User: The target is an extradiol ring-cleavage dioxygenase from Oceanospirillaceae.

Target sequence: MKRDVIERVLWSLSIDRFSKVKFKENPNKFLMRFALEDADIEKILSFDVKALQEMGVNPMLTMGYWVEMSPDKSMRTYNQKLGSDGVHSASIKG

Starting antibody Fv: VH: QVQLVQSGAEVKKPGASVKVSCKGSGYNIFFYIMHWVRQAPGQRLEWIGEIYYFLNYRKYNQKFKGRVTLTVDISASTAYMELSSLRSEDTAVYYCARDGPSLGGYEGFDIWGQGTLVTVSS VL: DVVMTQSPLSLPVTPGEPASISCRSSQSLVDEDGYGLFNWYLQKPGQSPQLLIYGISNRASGVPDRFSGSGSGTDFTLKISRVEAEDVGVYYCMQESPSTITFGQGTKVEIK

Advisor: Every structure and binding outcome here is computed, with no experimental measurement behind it.

User: Numbering each chain sequentially, what does heavy-chain Asn28→Asp + Tyr52→Asn do?

Advisor: The pair is predicted to destabilize the complex. Heavy-chain Asn28 has no steady target contact, whereas Tyr52 lies against target Ser14 and Ile15 and hydrogen-bonds to Glu68. The variant cannot be placed reliably on the target. Losing the aromatic ring is a plausible cause, though the two substitutions are not separated.

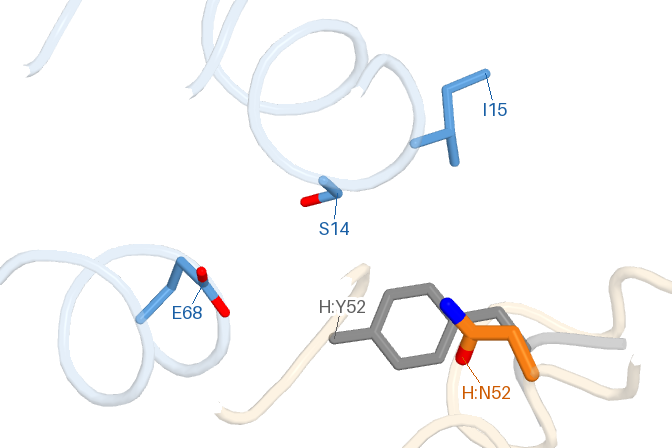
Heavy-chain Tyr52→Asn, with the old side chain gray, the new one orange, and target Ser14, Ile15 and Glu68 blue. In every panel, a dashed line is a polar contact in that particular model; a bond that most other predictions lack is treated as absent in the text.

User: What about heavy-chain Gly105→Asp + light-chain Asp31→Phe?

Advisor: Predicted binding is reduced relative to the start. Heavy-chain Gly105 only grazes target Val21 and Lys24, while light-chain Asp31 forms a salt bridge with target Lys22. Phenylalanine cannot supply that charge pairing, but the variant's modelled arrangement is too uncertain to reveal either new residue's contacts.

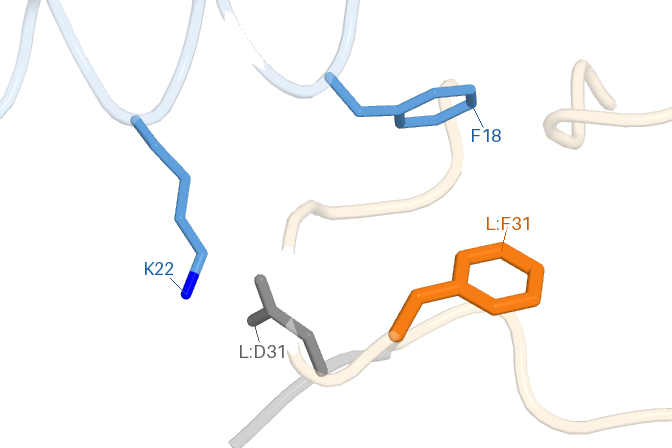
Light-chain Asp31→Phe beside target Phe18 and Lys22.

User: How does heavy-chain Leu103→Ile fare?

Advisor: It is predicted to be neutral. This CDR-H3 leucine touches target Met69, Ser70 and Lys73. Isoleucine keeps only Lys73, while light-chain Asp33 gains contact with target Lys22. Leucine's exact shape appears to matter little, and the starting design stays.

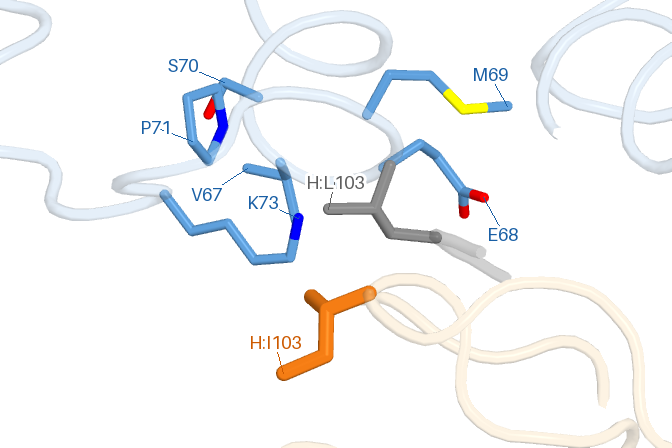
Heavy-chain Leu103→Ile with target Val67 through Pro71 and Lys73.

User: And heavy-chain His35→Asp?

Advisor: Predicted binding is essentially unchanged. In CDR-H1, a hydrogen bond to target Arg17 becomes a salt bridge. That arginine already pairs with heavy-chain Glu50 and Asp99 and light-chain Glu96, so another acid may have little to add.

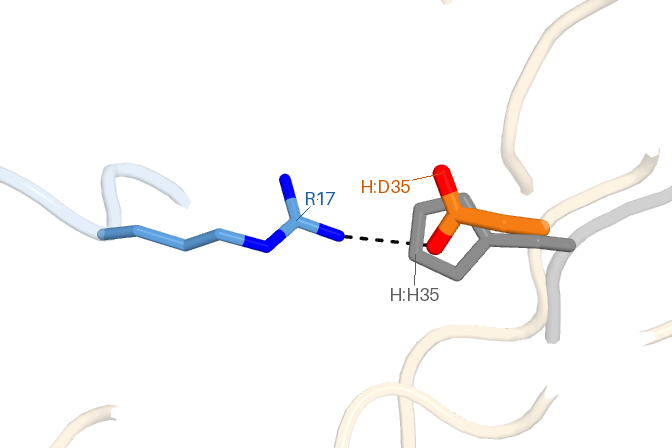
Heavy-chain His35→Asp next to target Arg17.

User: What happens with light-chain Pro98→Ala?

Advisor: The substitution is predicted to be neutral. Neither residue holds a steady target contact from this CDR-L3 position. Light-chain Asp31 gains packing against target Lys22, without evident benefit.

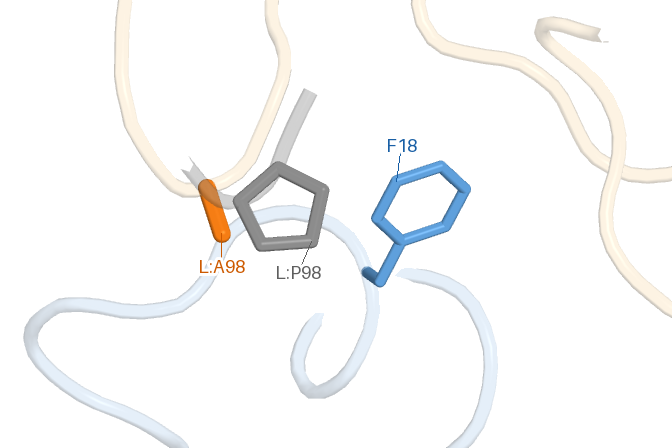
Light-chain Pro98→Ala shown with target Phe18.

User: What does heavy-chain Ile33→Trp do?

Advisor: Affinity is expected to stay about the same. Isoleucine in CDR-H1 skims target Ser14 and Arg17, while the larger tryptophan rests against Ile15 and Arg17. Heavy-chain Tyr106 gains contact with target Val21, but heavy-chain Tyr52 loses target Ile15, so the changes may cancel. The start remains the best design so far.

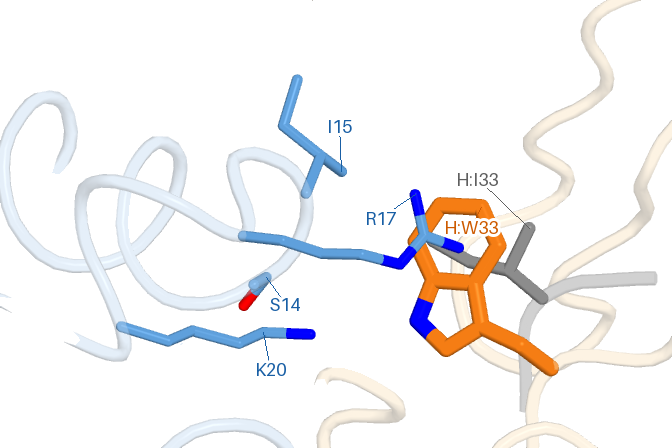
Heavy-chain Ile33→Trp among target Ser14, Ile15, Arg17 and Lys20.

User: How about heavy-chain Ile33→Asn + Phe54→Leu?

Advisor: This variant is predicted to stabilize the complex greatly, and it becomes the best design so far. Asparagine, like isoleucine, only brushes target Ser14 and Arg17. In CDR-H2, phenylalanine contacts target Met60, Met63 and Gly64. Leucine keeps just Met60, which neighbouring heavy-chain Leu55 now also reaches. A smaller hydrophobic side chain may let the loop settle against this helix, but the contacts do not explain so large a gain, and neither substitution can take sole credit.

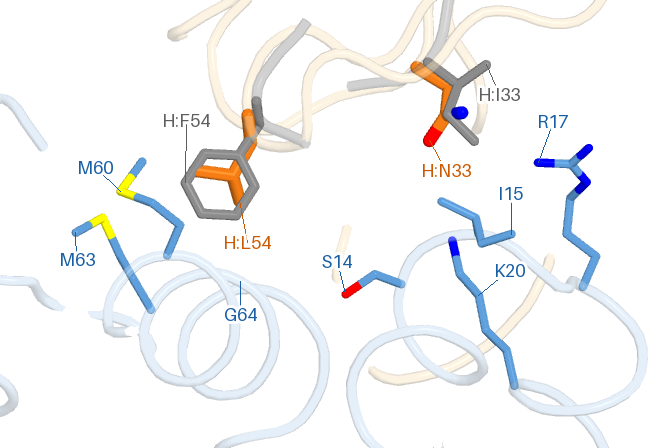
Heavy-chain Ile33→Asn + Phe54→Leu with target residues including Ser14, Arg17, Met60, Met63 and Gly64.

User: On that background, what does light-chain Asp31→Gly do?

Advisor: It is expected to reduce affinity. Glycine gives up the salt bridge to target Lys22 and makes no lasting contact. Light-chain Asp33 also loses its bridge to target Arg33, and light-chain Tyr35 loses its packing against target Val21 and hydrogen bond to Glu25. Glycine's flexibility may loosen this whole stretch of CDR-L1.

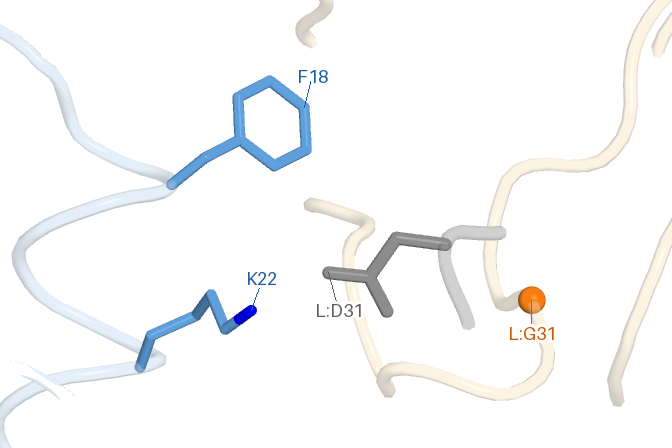
Light-chain Asp31→Gly with target Phe18 and Lys22.

User: And heavy-chain Leu103→Asp + light-chain Leu37→Tyr?

Advisor: Together they are predicted to be deleterious, so the pair is dropped. Heavy-chain position 103 trades packing against target Lys73 for glancing contacts with Lys24, Glu68 and Lys73. Light-chain position 37 shifts from target Arg17 and Phe18 to Phe18 and Val21. Light-chain Pro98 gains target Phe18, but light-chain Tyr35 loses its hydrogen bond to target Glu25. This variant alone cannot show which substitution is responsible.

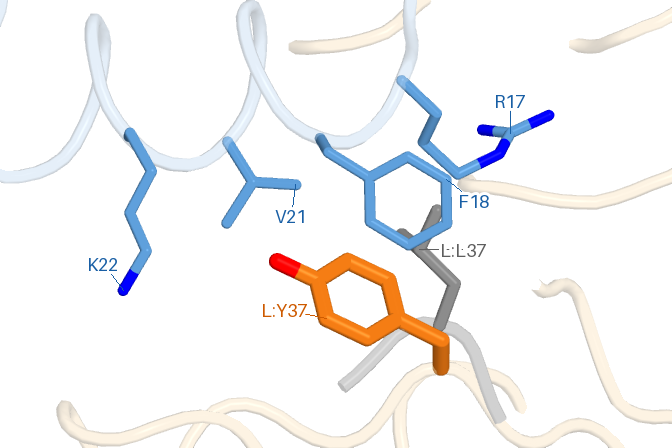
Light-chain Leu37→Tyr with target Arg17, Phe18, Val21 and Lys22.

User: What comes of heavy-chain Leu54→Val?

Advisor: Predicted binding is sharply reduced. Leucine sits against target Met60, which valine scarcely reaches. Both are hydrophobic, so the shorter, beta-branched side chain probably lacks the reach this site calls for. Leucine stays.

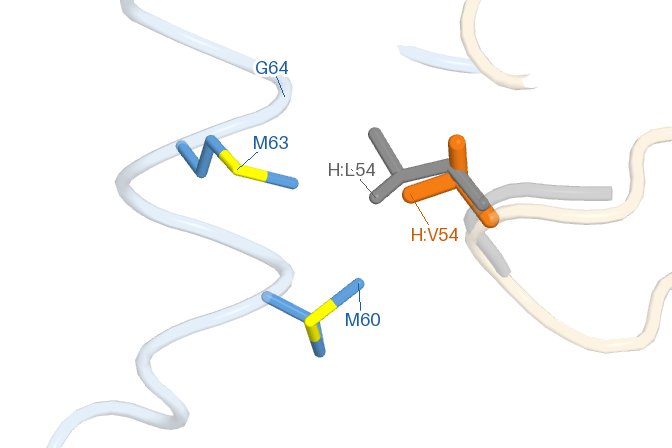
Heavy-chain Leu54→Val opposite target Met60, Met63 and Gly64.

User: What about heavy-chain Tyr57→Met?

Advisor: It is predicted to destabilize the complex severely. This CDR-H2 tyrosine covers target Trp11 and Ile15, and with methionine there is no dependable model of the complex. A flexible chain may be a poor replacement for a broad, rigid ring on that hydrophobic patch.

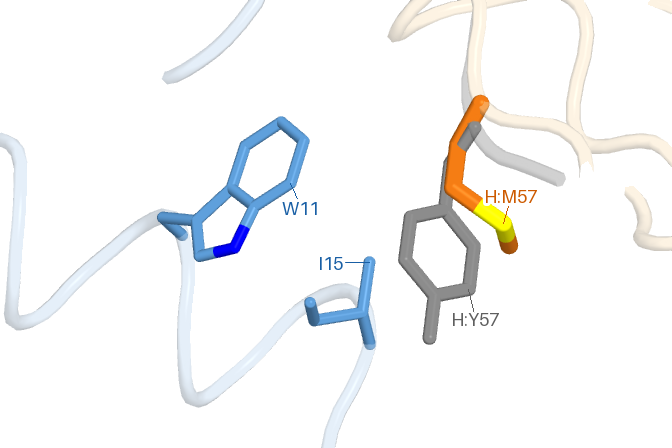
Heavy-chain Tyr57→Met beside target Trp11 and Ile15.

User: How does heavy-chain Glu50→Asp + Ser102→Arg compare?

Advisor: The pair is expected to reduce affinity substantially. Heavy-chain Glu50 forms a salt bridge with target Arg17 that the shorter aspartate loses. At heavy-chain position 102, serine's hydrogen bond to target Glu68 gives way to arginine's packing and salt bridge there. Light-chain Tyr35 also loses its hydrogen bond to target Glu25. The broken bridge may outweigh the new one, although the bulky arginine could itself be costly.

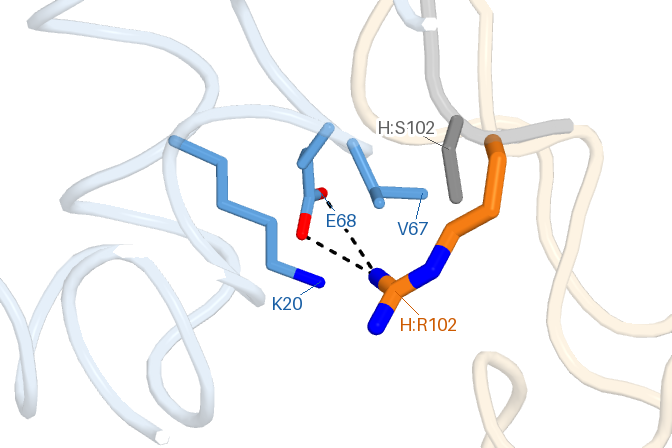
Heavy-chain Ser102→Arg with target Lys20, Val67 and Glu68.

User: What does heavy-chain Leu103→Asp do alone?

Advisor: It is predicted to be beneficial, and joins heavy-chain Asn33 and Leu54 in the best design so far. Packing against target Lys73 is replaced by a hydrogen bond involving the backbone, made with target Lys24. An acid plausibly suits these lysine-flanked surroundings better than leucine or isoleucine. The earlier pair's loss therefore points to light-chain Leu37→Tyr, either by itself or in combination.

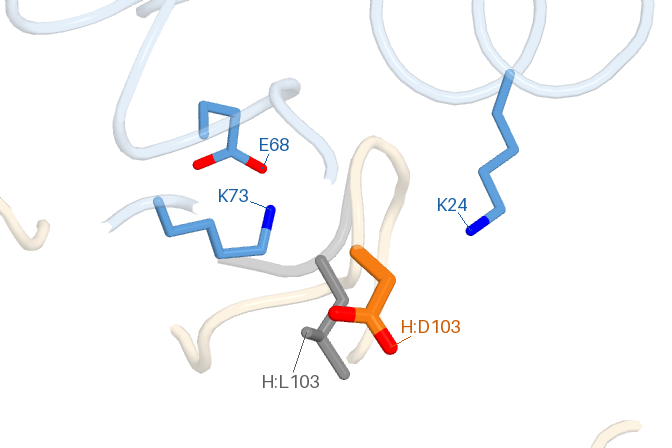
Heavy-chain Leu103→Asp among target Lys24, Glu68 and Lys73.

User: And heavy-chain Phe31→Ile?

Advisor: Predicted binding is reduced. The CDR-H1 phenylalanine spans target Met63, Val67 and Met75, whereas isoleucine reaches only Val67. The ring's breadth seems useful for covering both methionines, and it is retained.

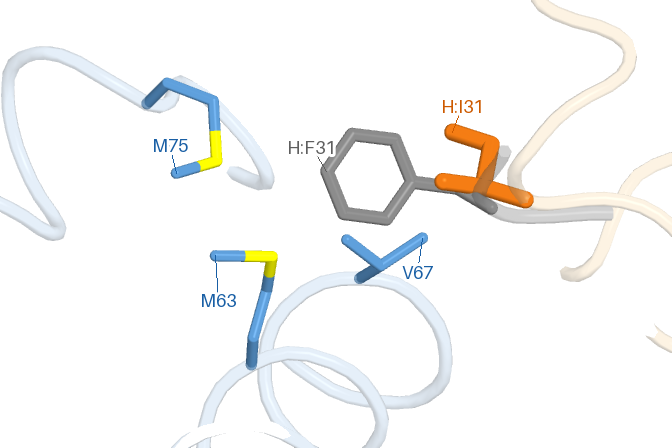
Heavy-chain Phe31→Ile with target Met63, Val67 and Met75.

User: What happens with light-chain Gly36→Thr?

Advisor: This substitution is expected to enhance affinity and is carried forward. Glycine has no consistent target contact, and threonine only grazes target Phe18, but adjacent light-chain Tyr35 now lies against that ring. The benefit may be indirect, with threonine restricting CDR-L1 and positioning its neighbour.

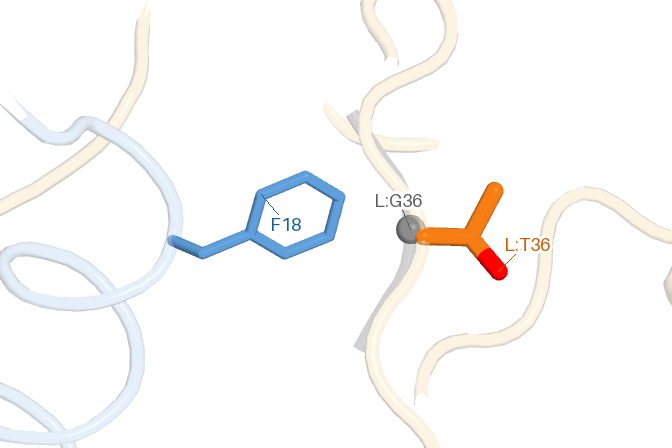
Light-chain Gly36→Thr near target Phe18.

User: How about light-chain Asp33→Ala?

Advisor: It is predicted to be deleterious. Aspartate rests against target Lys22 and forms salt bridges with both Lys22 and Arg33, while alanine keeps only the packing. New contacts from heavy-chain Phe30 to target Met60 and heavy-chain Tyr52 to target Ile15 apparently cannot make up for the missing charge.

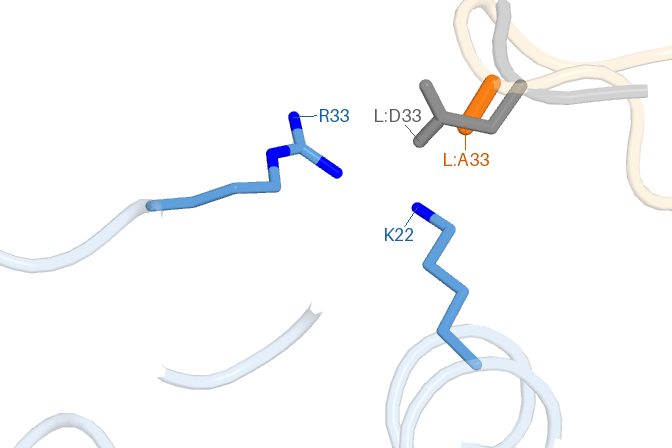
Light-chain Asp33→Ala with target Lys22 and Arg33.

User: Which design is best overall, and what does this target want from a binder?

Advisor: The best combines heavy-chain Ile33→Asn + Phe54→Leu + Leu103→Asp with light-chain Gly36→Thr. Its predicted binding is greatly improved over the start, and its interface is modelled with confidence.

Final sequence: VH: QVQLVQSGAEVKKPGASVKVSCKGSGYNIFFYNMHWVRQAPGQRLEWIGEIYYLLNYRKYNQKFKGRVTLTVDISASTAYMELSSLRSEDTAVYYCARDGPSDGGYEGFDIWGQGTLVTVSS VL: DVVMTQSPLSLPVTPGEPASISCRSSQSLVDEDGYTLFNWYLQKPGQSPQLLIYGISNRASGVPDRFSGSGSGTDFTLKISRVEAEDVGVYYCMQESPSTITFGQGTKVEIK

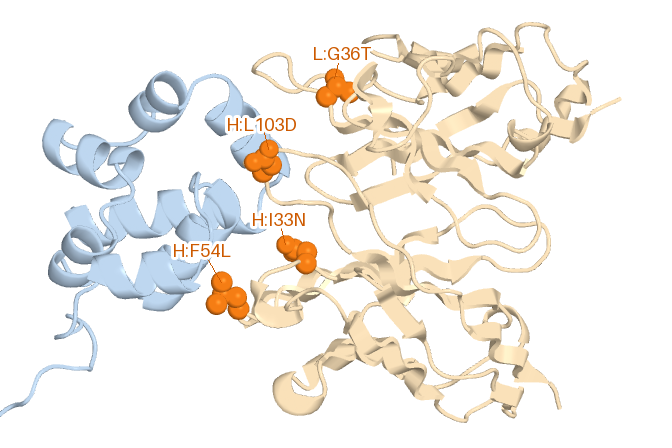
The whole final complex, with the target pale blue, the binder pale orange and side chains that differ from the start as orange spheres.

The predictions favor acids facing the target's basic residues. Heavy-chain Glu50 and Asp99 and light-chain Glu96 surround target Arg17. Light-chain Asp31 and Asp33 pair with target Lys22, the latter also reaching target Arg33. In the final model, heavy-chain Asp103 forms a salt bridge with target Lys73.

On the hydrophobic patches, they favor well-matched shapes: heavy-chain Phe31 across target Met63, Val67 and Met75, heavy-chain Tyr57 over target Trp11 and Ile15, and heavy-chain Leu54, introduced together with Asn33, against target Met60. Near target Phe18, they prefer light-chain Thr36 to glycine, between Tyr35 and Leu37.

They disfavor removing the CDR-L1 acids, replacing the rings at heavy-chain 31 and 57, or shortening heavy-chain 54 to valine. Shrinking heavy-chain Glu50 or Tyr52 and enlarging light-chain Leu37 also look risky, though that evidence comes from paired substitutions. Extra charge at heavy-chain 35 or bulk at heavy-chain 33 brings no predicted gain around target Arg17.